# Side-chain substitutions in a minibinder against a hemipteran DUF4219 protein

Target, a DUF4219 domain-containing protein from Hemiptera: MEFTKGIKPLQGAKDWPFWKDRIMDVLELFNAVEIVEGTREKPVLSDNPTKTEQDDLIAYNKAASKAKIVISQCVSDDLHQRISGRLSAKEAWDILVAQFDNKAEDQLFRQCLDFFNMEWDESEDAPSVLTRVKTNTVNSLLD

Starting minibinder, 63 residues: SEERKRKMRESLEEQLPIVQRQVRIKENLKRTGLAEDPEETAYYIAEGKKHIVKAKAKLKALQ

In silico complex, binder last:
Amino acid sequence: MEFTKGIKPLQGAKDWPFWKDRIMDVLELFNAVEIVEGTREKPVLSDNPTKTEQDDLIAYNKAASKAKIVISQCVSDDLHQRISGRLSAKEAWDILVAQFDNKAEDQLFRQCLDFFNMEWDESEDAPSVLTRVKTNTVNSLLD
Amino acid sequence: SEERKRKMRESLEEQLPIVQRQVRIKENLKRTGLAEDPEETAYYIAEGKKHIVKAKAKLKALQ
Repeated sequence: MEFTKGIKPLQGAKDWPFWKDRIMDVLELFNAVEIVEGTREKPVLSDNPTKTEQDDLIAYNKAASKAKIVISQCVSDDLHQRISGRLSAKEAWDILVAQFDNKAEDQLFRQCLDFFNMEWDESEDAPSVLTRVKTNTVNSLLD
Repeated sequence: SEERKRKMRESLEEQLPIVQRQVRIKENLKRTGLAEDPEETAYYIAEGKKHIVKAKAKLKALQ
């Protein structure tokens, strides 16, 4: 595909920032950014669909198919094997984001577990522990 | 007290969706083979599921 010439296939976390920027430029060209981000929904046809409704669905399907091809062709063979098949472009994108772009929420998750694994008694101190978890997470996100 | 129960309920209600989402993300990474450390990922899936069970039980008890 012409628009992906010169894009090094994604191998891992070190490649992610540069790969993401280049892929997002291509997805924007295909009007597919909102599809992979999940802010644009697949059109649902009415019982007697108008030409506009039908054209909107055709445009959506074209953009979604191009997005899946771009993502699939621009990852390493190992990653391709793991995101191929019946996954939509959005599902494939979400897997990559979860793997390479999820650090802040993962830190919050781990902090929640750390405080919860402390033994707490039936005292009124339990709300204070949960409040401390929220405070630590906010501080971590303000990087 | 009622104030402490309210604060605890609110905090658990805020934590629960975060933990649920992270368990789903980690399950997807394990299923697709994309986890950098599969043993650590499996550990956090298990711990996250324990948290969900305990948090839901505590929320029910606070009703």

The site was largely helical. Its hydrophobic stretch, including target Phe109, Cys112, Leu113 and Phe116, lay beside a polar cluster of Asn102, Glu105, Asp106 and Arg110. The binder laid two helices across this surface, and their connecting loop reached target Ile95.

All structures and binding effects here were computed, not measured: each outcome reflects how a structure prediction model judged the interface.

## 1. V19W and K26I

Together, V19W and K26I gave a predicted loss. Binder Val19 and Lys26 had both rested against target Phe109, with Lys26 also forming a salt bridge to Asp106. The variant could not be placed reliably. Crowding by tryptophan and removal of the positive charge were both plausible causes.

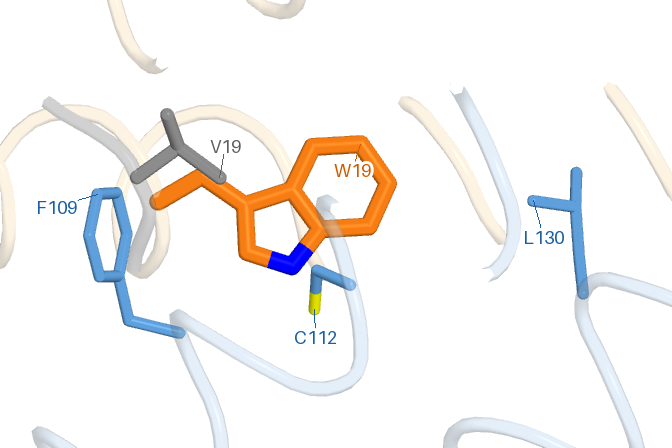
V19W, with the variant laid onto the earlier pose, showing the old side chain in gray, the new one in orange and target Phe109, Cys112 and Leu130 in blue. The close-ups each come from a single predicted structure, whose polar contacts are dashed; the text follows the consensus of the predictions, so the two can differ.

## 2. L34V

L34V left predicted binding about the same and was not kept. In the binder's loop, valine reached target Ile95 as leucine had, suggesting that this contact tolerated a shorter side chain. Elsewhere, binder Ile25 lost its contact with target Ala98.

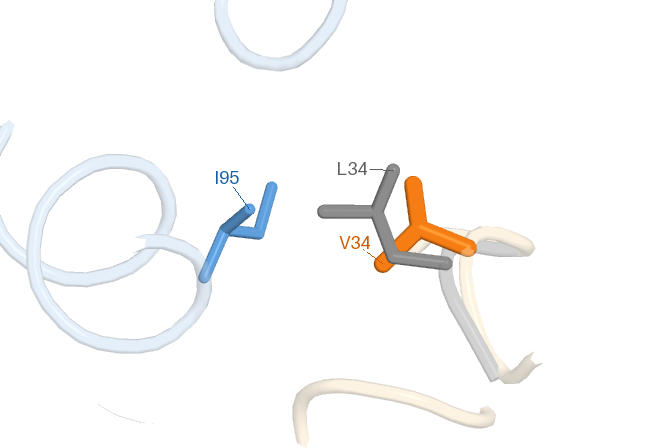
L34V beside target Ile95, with the old binder laid onto the new pose.

## 3. L29F and K58M

This pair, L29F and K58M, was predicted to impair binding. Binder Phe29 retained leucine's contact with target Ala98, and Met58 settled against target Trp120, which lysine had only grazed. However, the binder shifted and its Leu34 left target Ile95. That movement may have outweighed the new packing, though neither substitution could be blamed alone.

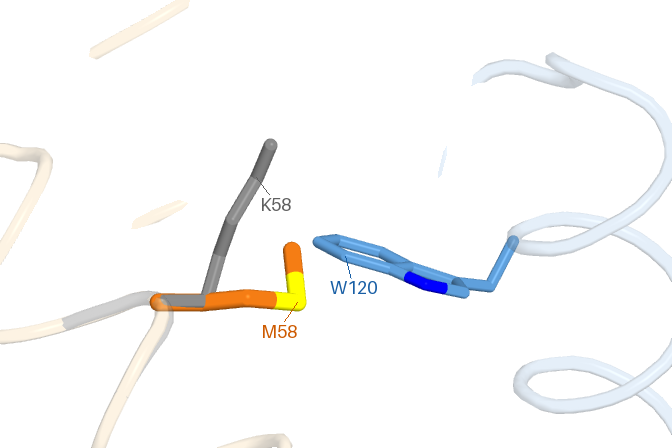
K58M beside target Trp120, with the old binder laid onto the new pose.

## 4. Q22R and H51F

Combining Q22R with H51F produced a large predicted loss. On the binder's first helix, Gln22 had hydrogen-bonded to target Asn102 and Glu105. On the second, His51 had lain against target Leu113 and Phe116. Arginine might have fitted poorly despite the nearby acids, but no dependable pose emerged, and this variant did not separate the two effects.

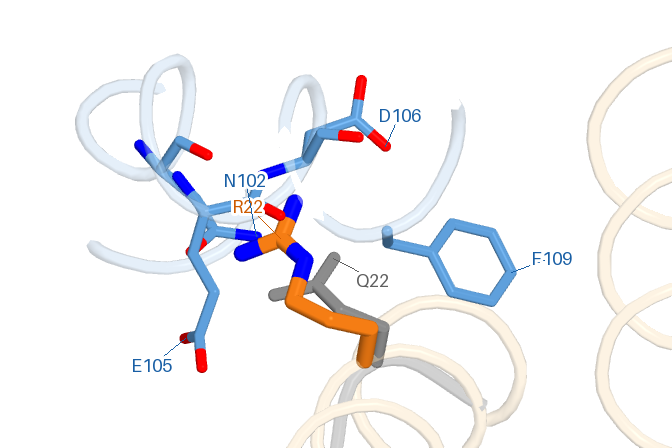
Q22R among target Asn102, Glu105, Asp106 and Phe109, with the variant laid onto the earlier pose.

## 5. T32H and E36R

T32H with E36R was predicted to be neutral, and neither was kept. Binder Thr32 had only brushed target Ile95, whereas histidine met Leu87 and hydrogen-bonded to Glu91. Binder loop position 36 made no lasting contact with either charge. The added contacts brought no evident benefit.

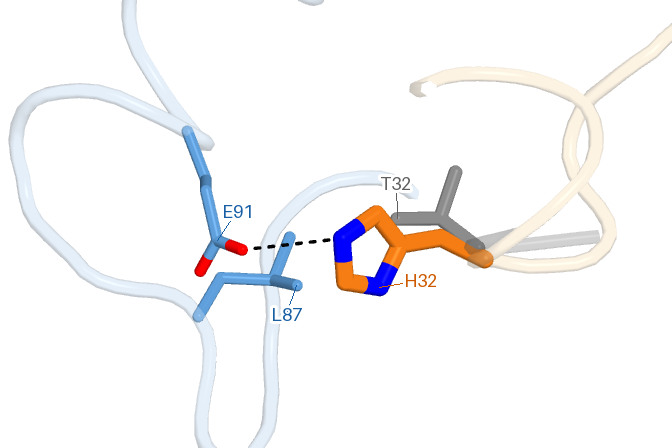
T32H beside target Leu87 and Glu91, with the old binder laid onto the new pose.

## 6. L12A and A55I

With L12A and A55I, predicted binding was essentially unchanged, so the starting design remained the running best. Binder Ala12 gained a contact with target Trp120, while position 55 stayed out of the interface. Changes elsewhere may have cancelled out: for example, binder Arg24 gained a salt bridge to target Asp94, but binder Lys54 left target Phe116.

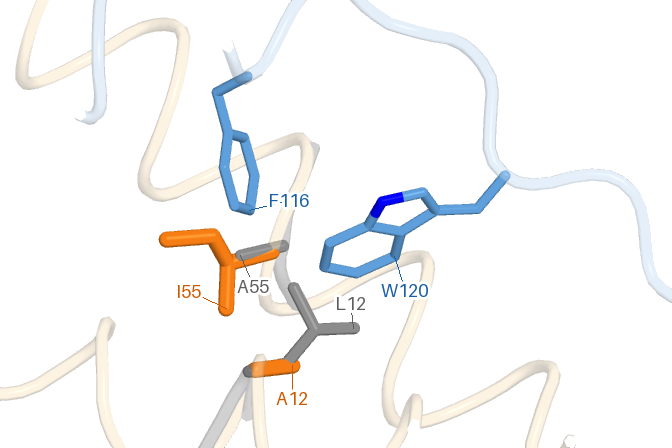
L12A and A55I with target Phe116 and Trp120, the old binder laid onto the new pose.

## 7. V23A and L29F

V23A and L29F brought a predicted loss. Binder Val23 had lightly touched target Phe109, and Leu29 had sat against target Ala98. The new contacts were unknown because the placement was uncertain. Both variants containing L29F fared worse, hinting that an aromatic ring suited this spot poorly, although each carried a second substitution.

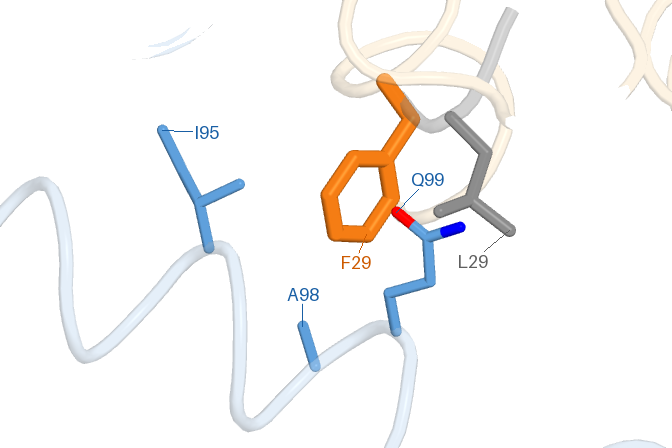
L29F near target Ile95, Ala98 and Gln99.

## 8. Q22L

Q22L alone was predicted to impair binding severely. Leucine is close to glutamine in size but cannot make the side-chain hydrogen bonds that binder Gln22 had formed with target Asn102 and Glu105. The variant found no convincing placement, suggesting that the amide helped position the binder on the polar cluster.

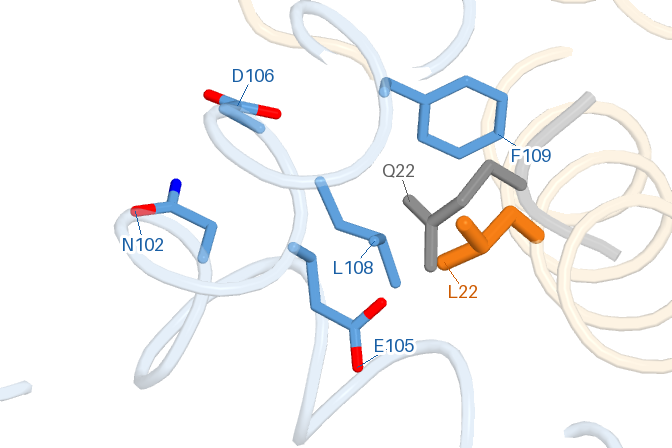
Q22L among target Asn102, Glu105, Asp106, Leu108 and Phe109.

## 9. L34R and H51F

L34R with H51F gave a predicted gain and became the running best. Binder Arg34 preserved the contact with target Ile95 and added a hydrogen bond to the backbone of Arg82. Arginine can do both because its hydrocarbon stem ends in hydrogen-bond donors. Binder Phe51 met target Leu113 and Phe116, as histidine had, but with a more hydrophobic ring.

Either substitution could have supplied the gain. The result also pointed to Q22R as the likelier problem in variant 4.

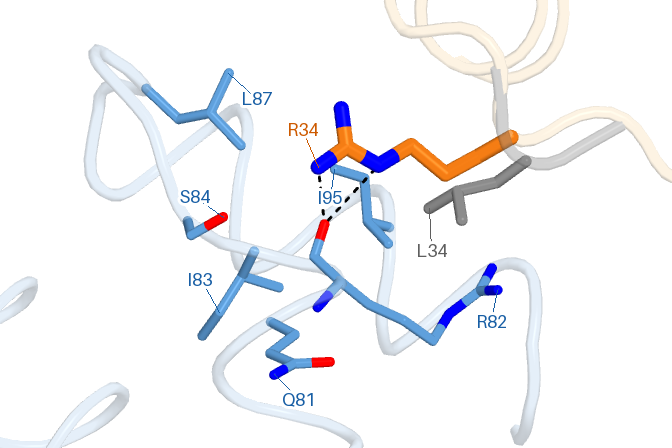
L34R near target Gln81, Arg82, Ile83, Ser84, Leu87 and Ile95, with the old binder laid onto the new pose.

## 10. N28T

The single substitution N28T yielded a large predicted gain and was carried forward. Asn28, late in the binder's first helix, had hydrogen-bonded to target Asp94. Threonine kept that bond and also nestled against Glu91 and Asp94. Its compact branch, bearing both a hydroxyl and a methyl group, probably allowed a closer fit without giving up the polar interaction.

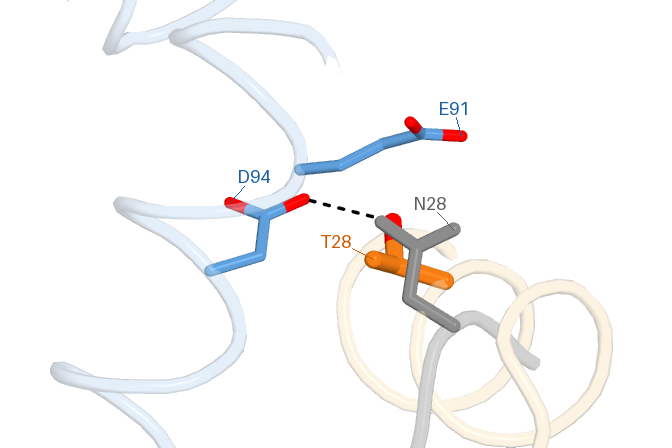
N28T beside target Glu91 and Asp94.

## 11. Q22Y and E40K

Q22Y and E40K were predicted to impair binding greatly. Binder Tyr22 hydrogen-bonded to target Asp106 instead of Asn102 and Glu105. On the second helix, the charge reversal at position 40 removed a salt bridge to target Arg110. The pose moved, and binder Tyr44 lost contact with target Arg110 and Leu113. Either disrupted polar interaction could have contributed.

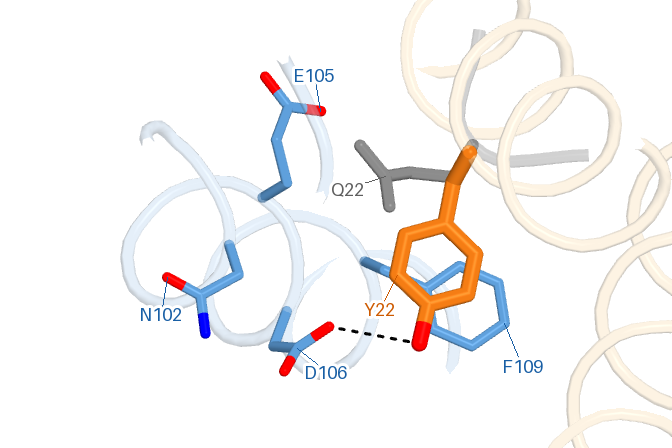
Q22Y among target Asn102, Glu105, Asp106 and Phe109.

## 12. Q22S and Y44F

Pairing Q22S with Y44F led to a large predicted loss. Binder Ser22 touched only target Phe109, apparently too short to reproduce glutamine's hydrogen bonds. Binder Phe44 kept tyrosine's contacts with target Phe109, Arg110 and Leu113. Position 22 was therefore the likelier cause, consistent with its other replacements, though Y44F was not tested alone.

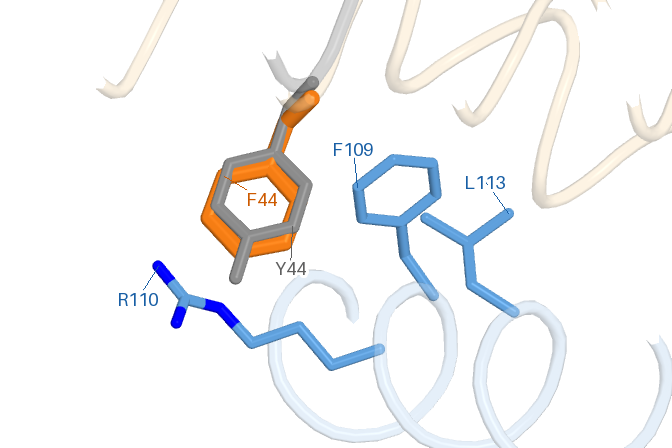
Y44F beside target Phe109, Arg110 and Leu113.

## 13. R24S and K54S

R24S and K54S were predicted to improve binding, and both entered the running best. Binder Arg24 had bonded to the backbone of target Val36 and Glu37 and formed a salt bridge with Asp94, but it also sat near the positive target Lys90. Serine exchanged these interactions for a hydrogen bond to Lys90, plausibly relieving repulsion.

Binder Ser54 retained lysine's contacts with target Phe116 and Trp120, and binder Phe51 now reached target Cys112. The share of each substitution remained unresolved.

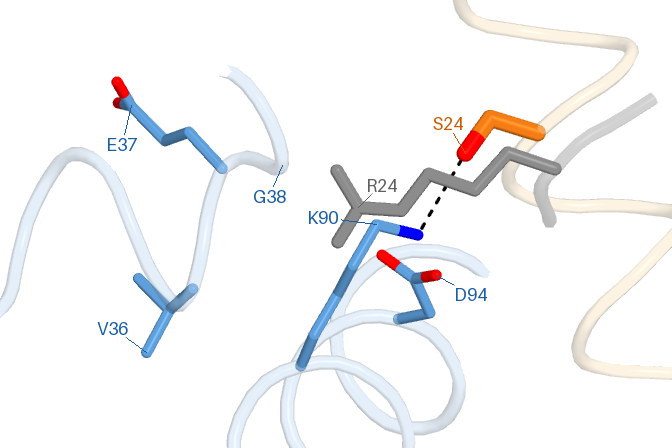
R24S near target Val36, Glu37, Gly38, Lys90 and Asp94.

## 14. V19L

V19L caused a large predicted loss. Binder Val19 had fitted against target Phe109 and Cys112, but leucine held only Phe109. The binder shifted, separating its Gln15 from target Cys112 and its Ile18 from target Leu108 and Phe109. Together with the V19W variant, this suggested little room for anything larger than valine.

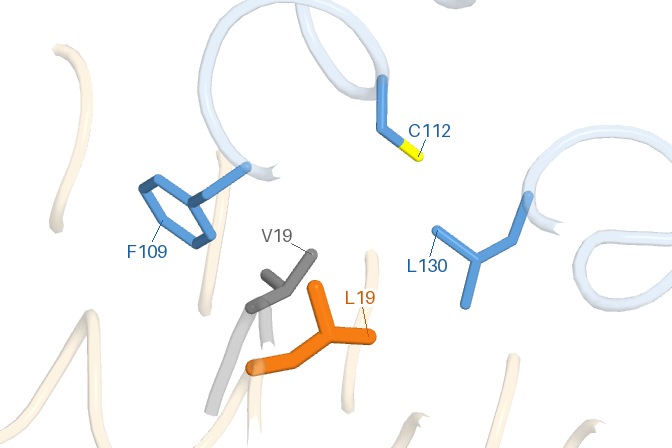
V19L near target Phe109, Cys112 and Leu130.

## 15. I25T

For I25T, the predicted loss was large. Binder Ile25 had only skimmed target Asp94, Val97, Ala98 and Asn102, and threonine remained loosely near Asp94 and Ala98. Such light contacts did not explain the size of the effect. The pose also moved, costing binder Arg21 its packing against target Glu105 and binder Phe51 its contact with target Cys112, so isoleucine may have helped seat the helices.

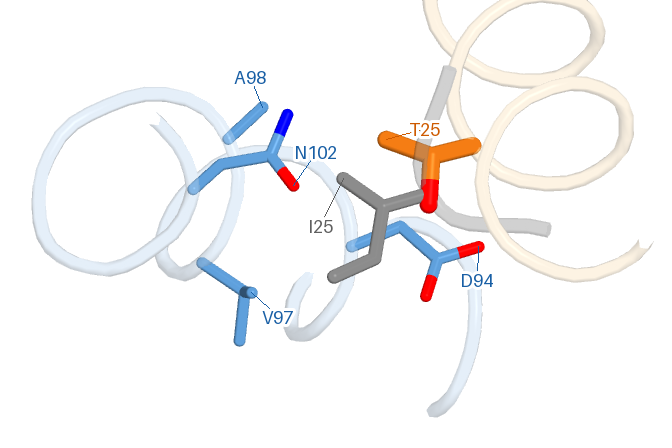
I25T near target Asp94, Val97, Ala98 and Asn102.

## 16. I18W and R34Q

The variant carrying I18W and R34Q showed a predicted loss. Binder Trp18 kept isoleucine's contacts with target Leu108 and Phe109, hydrogen-bonded to Glu105 and reached Lys134. Binder Gln34 still engaged target Arg82 and Ile95 but lacked the bond that arginine had by then formed to the Ser84 backbone. The pose shifted, and binder Val19 left target Phe109. The bulky ring, the shorter loop side chain or both may have been responsible.

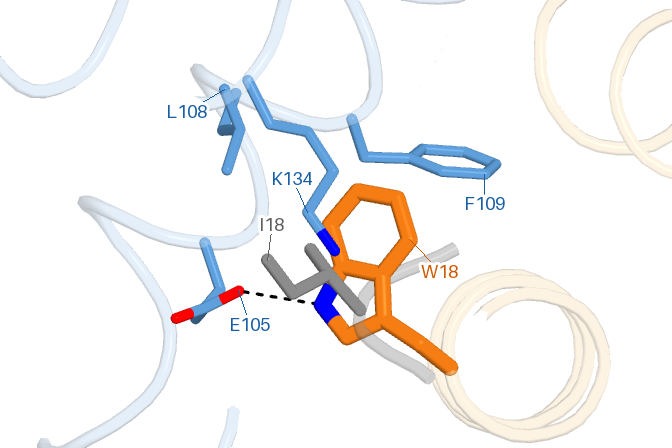
I18W among target Glu105, Leu108, Phe109 and Lys134.

## 17. F51L

F51L was predicted to impair binding. Binder Leu51 touched target Cys112, Leu113 and Phe116 just as phenylalanine had, so the contact partners did not explain the difference. A broad aromatic ring may have covered this hydrophobic patch more fully.

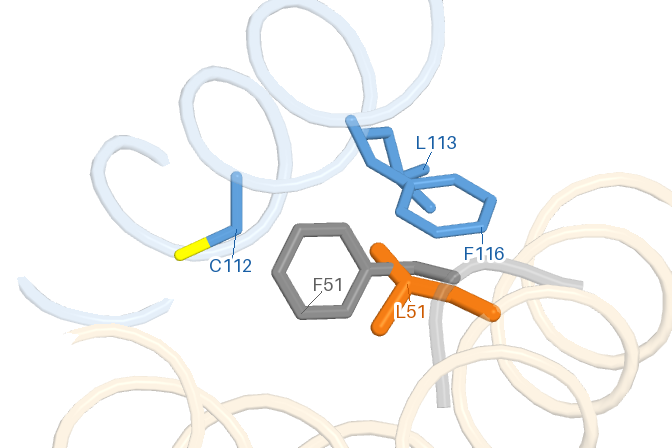
F51L beside target Cys112, Leu113 and Phe116.

## The final design and the target's preferences

The best design overall was variant 13: SEERKRKMRESLEEQLPIVQRQVSIKETLKRTGRAEDPEETAYYIAEGKKFIVSAKAKLKALQ

It carried R24S, N28T, L34R, H51F and K54S, with a confidently modelled interface and a large predicted gain over the start.

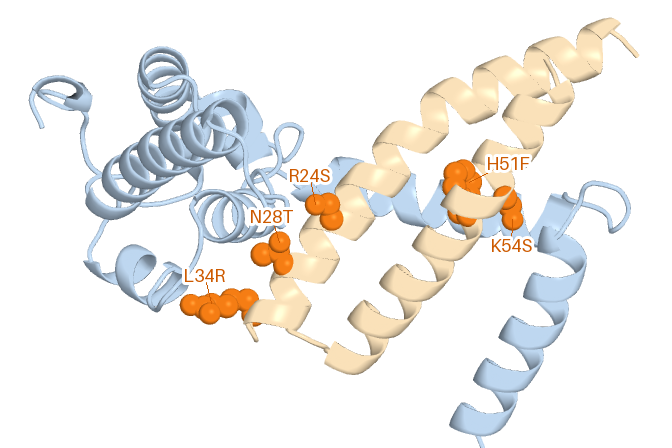
The whole final complex, with the target in pale blue, the binder in pale orange and side chains that differ from the start as orange spheres.

At the centre of the interface, the predictions favored glutamine at binder position 22, bonding to target Asn102 and Glu105, flanked by a compact valine at 19 and a hydrophobic isoleucine at 25. They preferred phenylalanine to leucine at binder position 51, over target Cys112, Leu113 and Phe116. Binder Arg21, Lys26 and Glu40 supplied complementary charges to target Glu105, Asp106 and Arg110, though none was tested alone.

Toward the binder's loop, the clearest preference was threonine at 28, against target Glu91 and Asp94. A small polar residue at 24 and an arginine at 34 reaching the target backbone were supported only by paired substitutions. The predictions argued against replacing binder Gln22, enlarging Val19 or making Ile25 smaller and polar. Less certainly, they also disfavored bulky rings at 18 and 29 and breaking the salt bridges from 26 and 40.